# A nanobody against the iron-binding domain of desulfoferrodoxin

The surface this nanobody covers is made largely of loops. An aspartate-rich turn lies on one side, a stretch bearing glutamates on the other, and a leucine and neighbouring histidines between them. It belongs to a Bacillota protein containing a desulfoferrodoxin ferrous iron-binding domain.

Target sequence: MFKSKFLVCDDDKNIVEVLSNTGEEIKCGDKPMHELVANSTNAAQEKHVPQVSVEGNTVKVDVGSVAHPMEEAHSITWVHIVTNQGIQRKYLQSNTDPVVEFALCNDEKLQEVYAYCNLHGLWMSKA

Starting nanobody: QVQLQESGGGLVQAGGSLRLSCAASGNISVNTNMGWYRQAPGKEREFVAAILYDGRTSYADSVKGRFTISRDNAKNTVYLQMNSLKPEDTAVYYCASPIYNYWGQGTQVTVSS

Modelled complex:
């Protein structure tokens, strides 16, 4: 199973995904980056935990069971899916619905879905 | 230990104003995404306002046009200016850097009719 790992700078300016790591500390300048831990922020779960449906080869993600705000300063900015074959990530625009779709290849199985709120951090659900 | 310290709460008549302050200490800078939240008795904590690292702001619908979030980097402090206060604004107000899970202890705001 692929494991997705995201790091953020203390000032929220940079976010990175770790594709490989030797175990050494990754830094923003002189300061270490911090791991974004999914579902760890003290905020409304019903607006943040991704709601996922799969029909045929199409994955539809609504964030969340109650639609999240999509203002520029408070929005879901991207959704990231993990499959048995890799990852896909799509960016969402402010002032649109917090909904995105992905297409899977044959024999590709959805495993995890992540959503990122630019204020309330990383959230996830398992397929 | 990181500390966010709210101040400026109190009792105010409906229609009045208060300014809340959130001072950060230690190695913590307010030059990050910061937010104000509130919790009334028996209710869940709710989002009130946010200011992002680049200065963009967002407000809950219930406070838009009445509340203003701002930041003073030189004083390492975030503010919430609350105007036209209503009894339903009565709550404990919390300052936070929510992605890093840093929360203040809260300041009580009570709006009398």
């Amino acid at each position: 199973m692929f494991k997705s790992k995201f790091l953020v700078c203390d000032d929220d300016k940079n976010i990175v995904e770790v594709l490989s790591n030797t175990g050494e500390e990754i830094k923003c300048g002189d300061k270490p980056m911090h791991e974004l831990v999914a579902n760890s922020t003290n905020a409304a779960q019903e607006k943040h935990v991704p709601q996922v449906s799969v029909e045929g080869n199409t994955v539809k993600v609504d964030v969340g069971s109650v639609a999240h705000p999509m203002e520029e300063a408070h929005s879901i900015t991207w959704v990231h899916i993990v499959t048995n074959q890799g990852i896909q990530r799509k960016y969402l625009q402010s002032n649109t619905d917090p909904v995105v779709e992905f297409a899977l290849c044959n024999d590709e199985k959805l495993q995890e879905v992540y959503a990122y709120c630019n204020l309330h951090g990383l959230w996830m659900s398992k397929a | 230990q990181v500390q966010l310290q709210e101040s400026g709460g109190g009792l105010v008549q409906a229609g009045g104003s208060l300014r809340l302050s959130c001072a950060a200490s230690g190695n913590i800078s307010v030059n990050t995404n910061m937010g104000w939240y509130r919790q009334a008795p028996g209710k869940e904590r709710e989002f009130v306002a946010a200011i992002l690292y680049d200065g963009r702001t967002s407000y809950a619908d219930s406070v838009k046009g009445r509340f203003t979030i701002s930041r003073d980097n030189a004083k390492n402090t975030v503010y919430l200016q609350m105007n036209s206060l209503k009894p339903e604004d009565t709550a404990v107000y919390y300052c936070a850097s929510p992605i890093y899970n840093y929360w203040g202890q809260g300041t009580q705001v009570t709006v009398s009719s």

Nanobody positions are numbered sequentially, without an antibody numbering scheme. All structures here are computed, and the effect of each edit is inferred from a predicted interface rather than measured. Each variant is built on, and compared with, the best design so far, called the incumbent.

## T32K + N33H + Y53W + S58K

In CDR1, Thr32 and Asn33 hydrogen-bond to the target's Asp12, and to the backbone of its Asp10 and Asn118 respectively. In CDR2, Tyr53 lies against target Asp12 and Lys13, and Ser58 hydrogen-bonds to target Glu71. With all four replaced, predicted affinity is far lower, and the starting design stays. The variant cannot be placed reliably on the target. Every new side chain is larger, so crowding is plausible, but no single edit can be blamed.

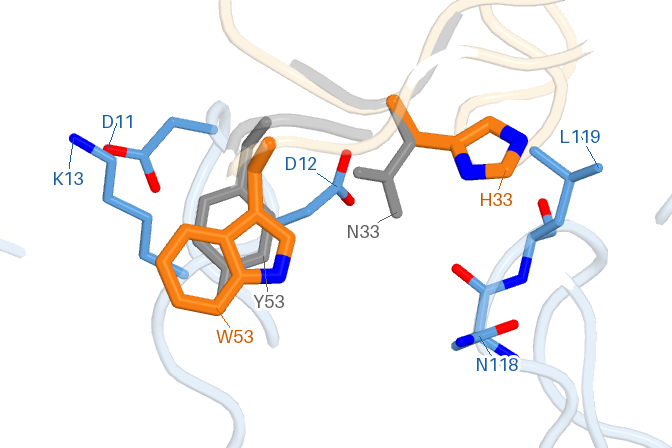
N33H and Y53W laid onto the incumbent's pose near target Asp12, Lys13 and Asn118, with old side chains gray, new ones orange and target residues blue. Only one of the repeated predictions is pictured each time, with dashes for its possible hydrogen bonds; the text follows the consensus of the predictions, so the two can differ.

## I99R

Ile99, in CDR3, rests on the target's Leu119 and Gly121. Arginine here is predicted to be very harmful, leaving no dependable model of the complex. A long, charged side chain probably cannot stand in for a compact hydrocarbon at this spot.

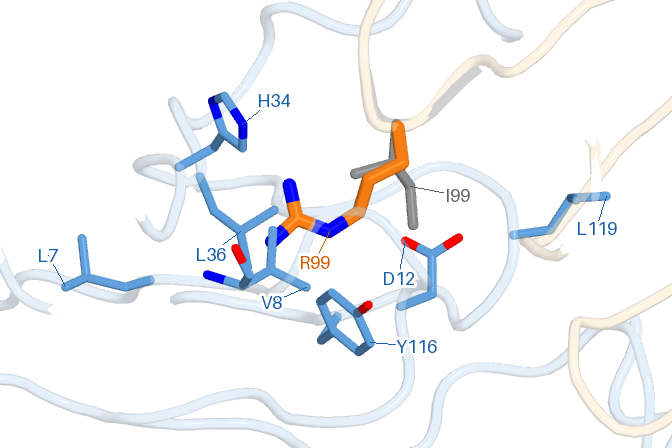
I99R superimposed on the incumbent's pose, among target Val8, Asp12, Tyr116 and Leu119.

## Y100K

Tyr100 of CDR3 touches the target's Val8, Asp10 and His34 and hydrogen-bonds to the backbone of its Cys9 and Asp10. Lysine brings a predicted gain, and the variant becomes the incumbent. Lys100 keeps the contacts with Asp10 and His34 and adds a salt bridge to target Asp12. A positive charge on a flexible chain appears to suit this acidic turn better than an aromatic ring.

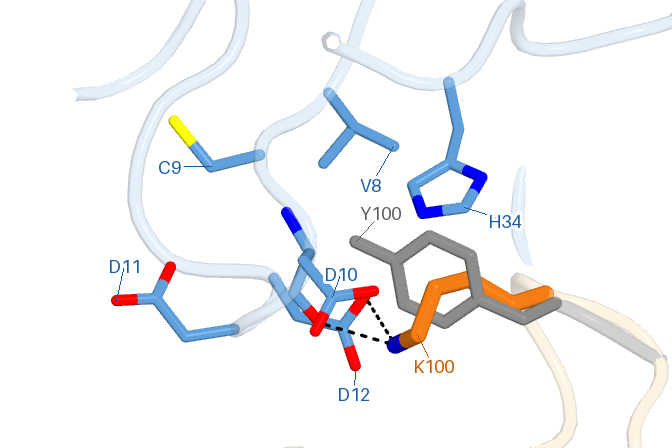
Y100K beside target Val8, Asp10, Asp12 and His34.

## L52F + P98Q + I99V + K100R

Leu52 in CDR2 contacts target Ala73. In CDR3, Pro98 sits against target His120, Ile99 now meets target Asp12, Leu119 and His120, and Lys100 holds its salt bridge. Together the edits are expected to hurt badly and are dropped. No clear binding mode emerges. Changing three consecutive CDR3 residues may reshape the loop, though their effects cannot be separated.

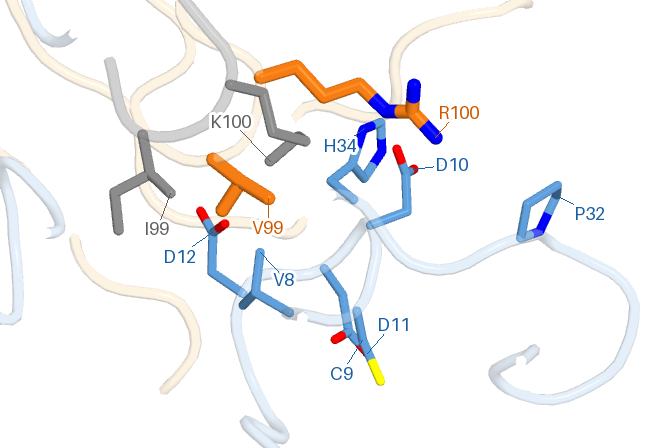
I99V and K100R overlaid on the incumbent's pose, near target Asp10, Asp12 and His34.

## K100V

Valine replaces the lysine that pairs with target Asp12 and leans on target Asp10 and His34. Predicted affinity is lower, so Lys100 stays. Val100 only grazes target Val8, and the binder's Tyr53 also loses contact with Asp12. Valine seems too short to reach the residues that tyrosine and lysine both touch, and it offers the aspartates no charge.

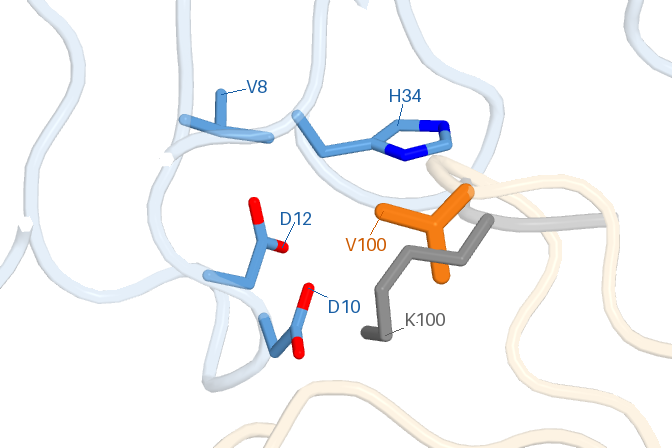
K100V with target Val8, Asp10, Asp12 and His34.

## N33P

Asn33 hydrogen-bonds through its own backbone to target Asp12, and also bonds to the backbone of target Asn118. Proline causes a large predicted loss and is not kept. Pro33 touches Asp12 and Leu119 on the target but makes neither bond, and the binder's Thr32, Tyr53 and Arg56 give up contacts too. Lacking both a backbone NH and a polar side chain, proline probably removes an anchor for the surrounding loops.

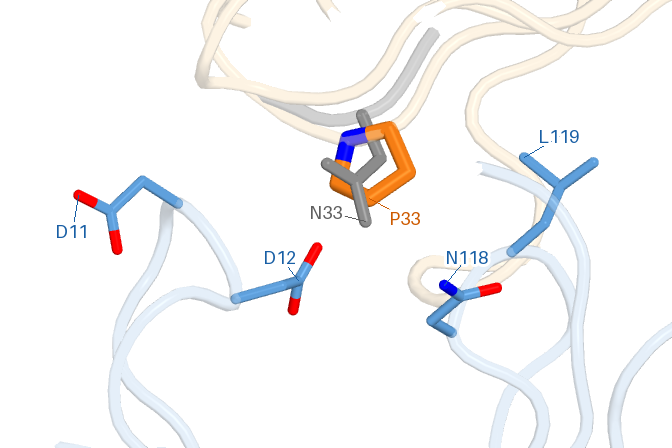
N33P next to target Asp12, Asn118 and Leu119.

## I99L

Ile99, lying against target Asp12, Leu119 and His120, is exchanged for its isomer. The edit is predicted to be harmless but no improvement, and the incumbent stands. Leu99 touches the same residues. Given the result with arginine, size and nonpolar character seem to matter more here than where the chain branches.

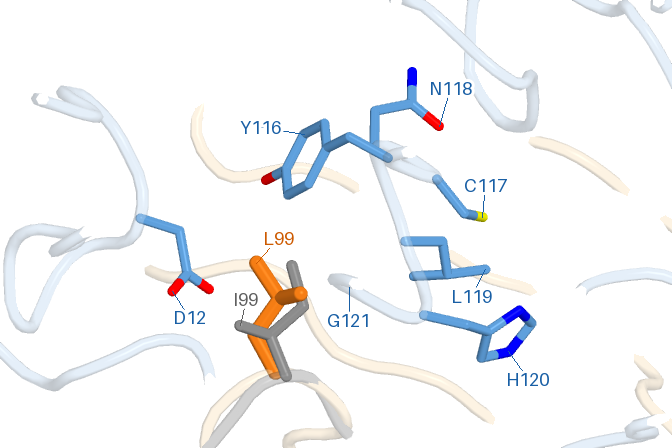
I99L amid target Asp12, Leu119, His120 and Gly121.

## Y53F + R56H + S58T + K100S

Along CDR2, Tyr53 touches target Asp12 and Lys13, Arg56 bonds to the backbone of target Glu72, and Ser58 bonds to target Glu71. Lys100 pairs with target Asp12. Predicted affinity falls steeply with this combination, which is set aside. The model finds no convincing placement. Losing the lysine probably contributes, as it does with valine, but the other edits may share the cost.

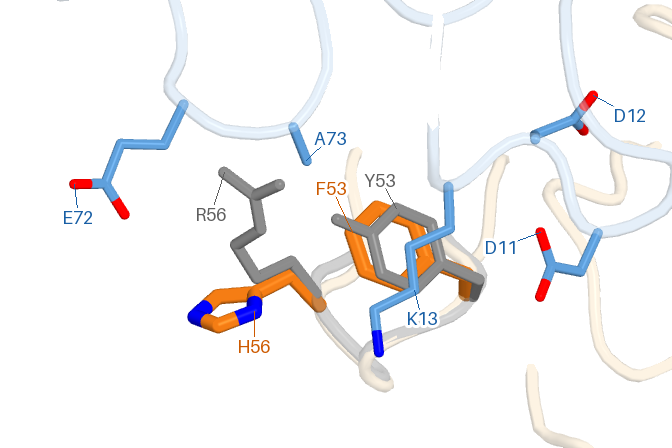
Y53F and R56H mapped onto the incumbent's pose, near target Asp12, Lys13 and Glu72.

## R56K

Arg56 lies along target Glu72 and hydrogen-bonds to its backbone. With lysine, predicted affinity is essentially unchanged, and arginine is retained. Lys56 trades the backbone bond for a salt bridge with the same glutamate, apparently an even exchange.

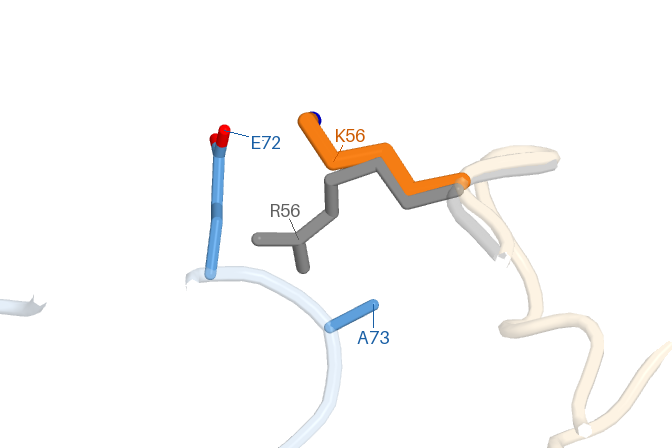
R56K alongside target Glu72 and Ala73.

## P98R

Pro98 sets its ring against target His120. Arginine is expected to hurt severely, and proline stays. The resulting complex is too uncertain to read contacts from. Proline may hold CDR3 in shape, or the space may be too small for arginine.

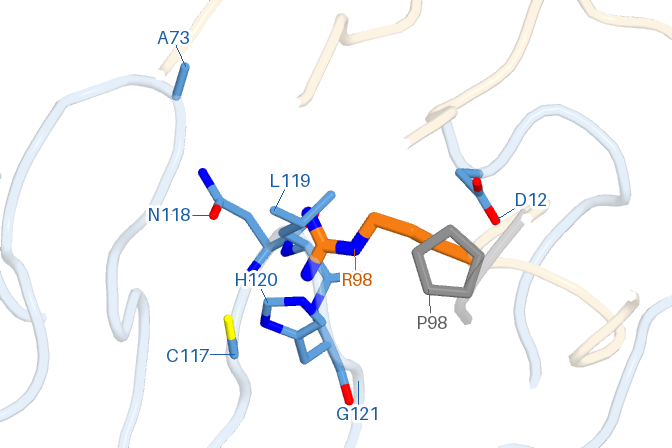
P98R placed on the incumbent's pose, near target Asn118, Leu119 and His120.

## N31S

Asn31 in CDR1 only brushes target Asp11. Serine makes no appreciable predicted difference and is not adopted. Ser31 is just as marginal. The neighbouring Thr32 loses its hydrogen bonds to target Asp10 and Asp12 without evident cost, which suggests that they contribute little.

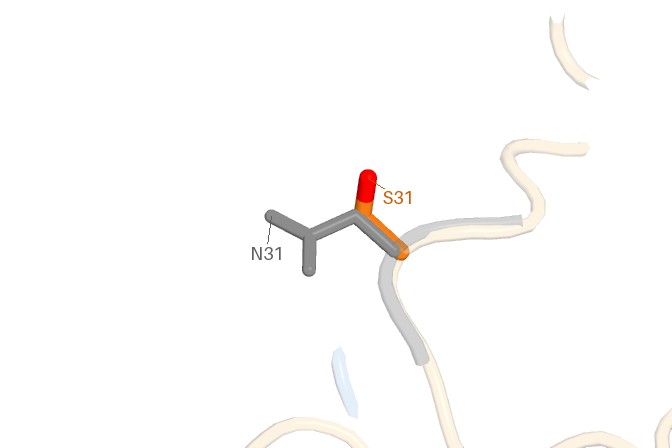
N31S, with no target residue near enough to be drawn.

## R56S

Serine takes the place of the arginine that reaches target Glu72. This is predicted to be harmless, and the incumbent is unchanged. Ser56 no longer meets Glu72 and only skims target Ala73, while the binder's Asp54 ends up close to that glutamate's like charge. The contact between position 56 and Glu72 therefore looks dispensable, perhaps because water competes well for such polar groups.

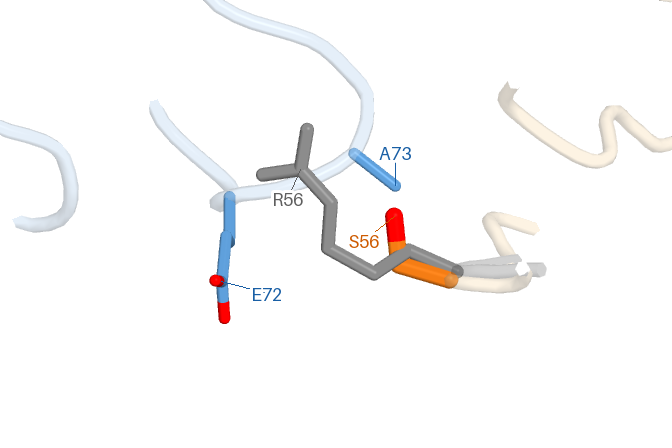
R56S near target Glu72 and Ala73.

## L52F

Leu52, whose partner is target Ala73, now becomes phenylalanine on its own. Predicted affinity stays level, so leucine remains. The ring spreads onto target His74, Asn118 and Leu119, while the binder's Arg56 takes over from Ser58 in touching Ala73. There is evidently room for it, but the wider contact earns nothing, and this edit alone does not account for the earlier loss in combination.

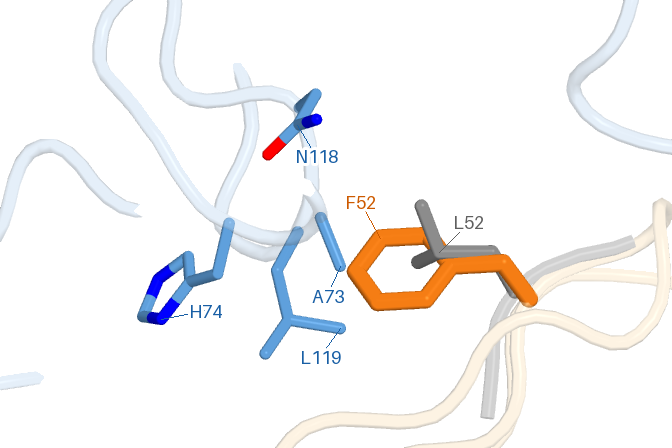
L52F against target Ala73, His74, Asn118 and Leu119.

## N101T

Asn101 in CDR3 makes only glancing contact with target Ser40 and Asn42. Threonine is predicted to be strongly harmful and is discarded. No trustworthy pose results, and such light contacts do not explain why. One possibility is that the loop needs a backbone shape that asparagine permits and β-branched threonine resists.

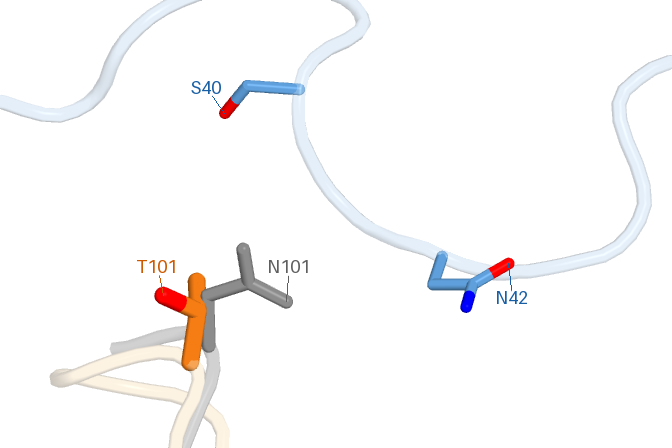
N101T superimposed on the incumbent's pose, by target Ser40 and Asn42.

## T32R

Thr32 hydrogen-bonds to target Asp12 and to the backbone of target Asp10 and Asp11. With arginine, predicted affinity is higher, and this variant takes over as incumbent. Arg32 gives up those bonds, lies along Asp10 and Asp11, and forms a salt bridge with Asp10. In CDR3, Lys100 and Asn101 gain backbone partners in target Cys9 and Ser40 respectively. The acidic turn seems able to use another positive charge, so the lysine tried here earlier need not have caused that variant's loss.

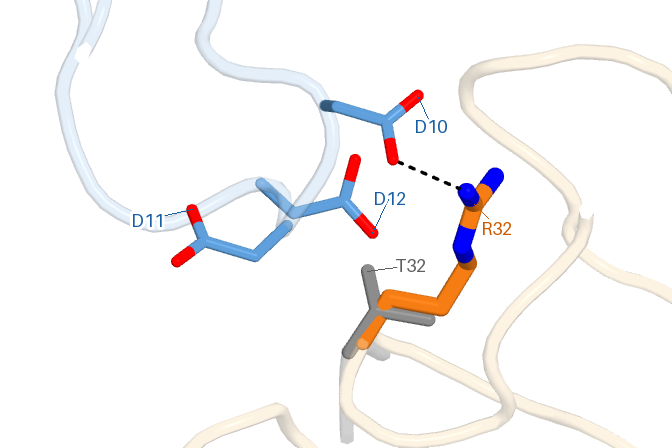
T32R beside target Asp10, Asp11 and Asp12.

## N33F

Asn33 still links target Asp12 with the backbone of target Asn118. Phenylalanine gives a large predicted loss, and asparagine is kept. The nanobody no longer settles into a credible position. The ring is probably too bulky and, like proline, has no side-chain group for hydrogen bonding.

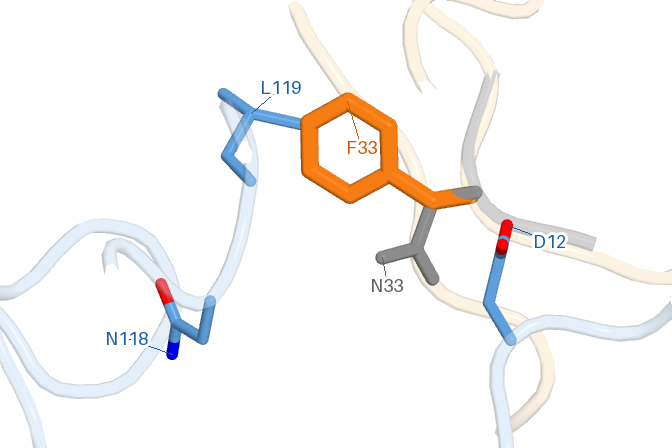
N33F overlaid on the incumbent's pose, among target Asp12, Asn118 and Leu119.

## N31H + R56G + T57L + S58T

Asn31 is in faint contact with target Asp11, as Thr57 is with target Ala73. Arg56 forms a salt bridge with target Glu72, and Ser58 bonds to target Glu71 and touches Ala73. The set is predicted to be helpful and becomes the incumbent. Thr58 keeps the Glu71 bond and extends to target His74, which the framework's Phe47 ceases to touch. His31, Gly56 and Leu57 hardly meet the target. Threonine's extra methyl group may improve the fit, or glycine may relax CDR2, but no variant isolates either effect.

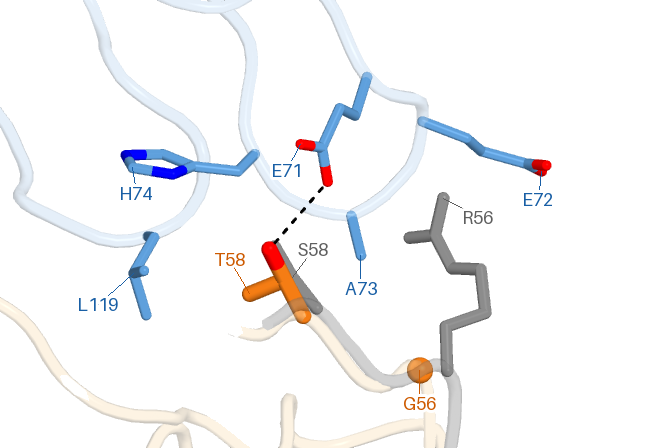
S58T and R56G near target Glu71, Glu72, Ala73 and His74.

## The resulting design

The best design carries N31H + T32R + R56G + T57L + S58T + Y100K. Its interface is modelled with confidence, and its predicted affinity is far higher than that of the starting nanobody.

Final nanobody: QVQLQESGGGLVQAGGSLRLSCAASGNISVHRNMGWYRQAPGKEREFVAAILYDGGLTYADSVKGRFTISRDNAKNTVYLQMNSLKPEDTAVYYCASPIKNYWGQGTQVTVSS

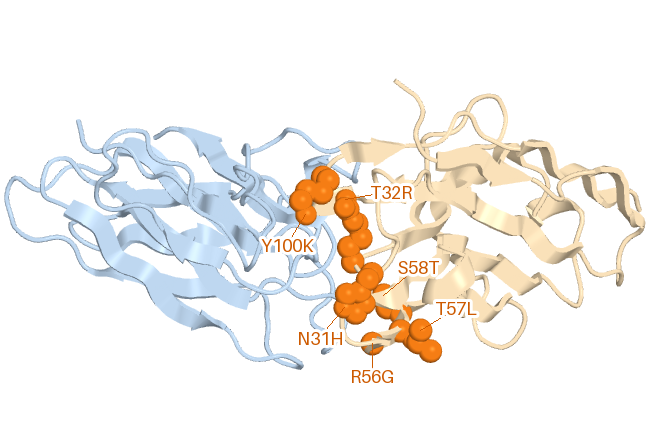
The whole final complex, with the target pale blue, the binder pale orange and side chains that differ from the start as orange spheres.

## What this target wants from a binder

The predictions favor long, positive side chains facing the target's acidic turn: Arg32 for target Asp10 and Lys100 for target Asp12. Beside them they favor the small, polar Asn33, which ties target Asp12 to the Asn118 backbone.

Around target Leu119 and His120, they favor compact nonpolar residues, with proline at binder position 98 and isoleucine or leucine at 99. The binder's Phe47 and Ala50 also cover Leu119, and its Tyr37 bonds to His120, though none of these is varied. Asn101 is worth keeping, and in the final model it bonds to the backbone of target Ser40 and Asn42.

CDR2 appears more forgiving. Position 52 takes leucine or phenylalanine, position 56 needs no charge, and the best design has a small hydroxyl-bearing residue at 58 for target Glu71. Position 31, at the fringe of CDR1, also tolerates change.

The predictions warn against proline or a bulky ring at 33, arginine at 98 or 99, a short nonpolar residue at 100 and threonine at 101. Positive charge is expected to help where it reaches the aspartates, and to hurt where it displaces the close packing in CDR3.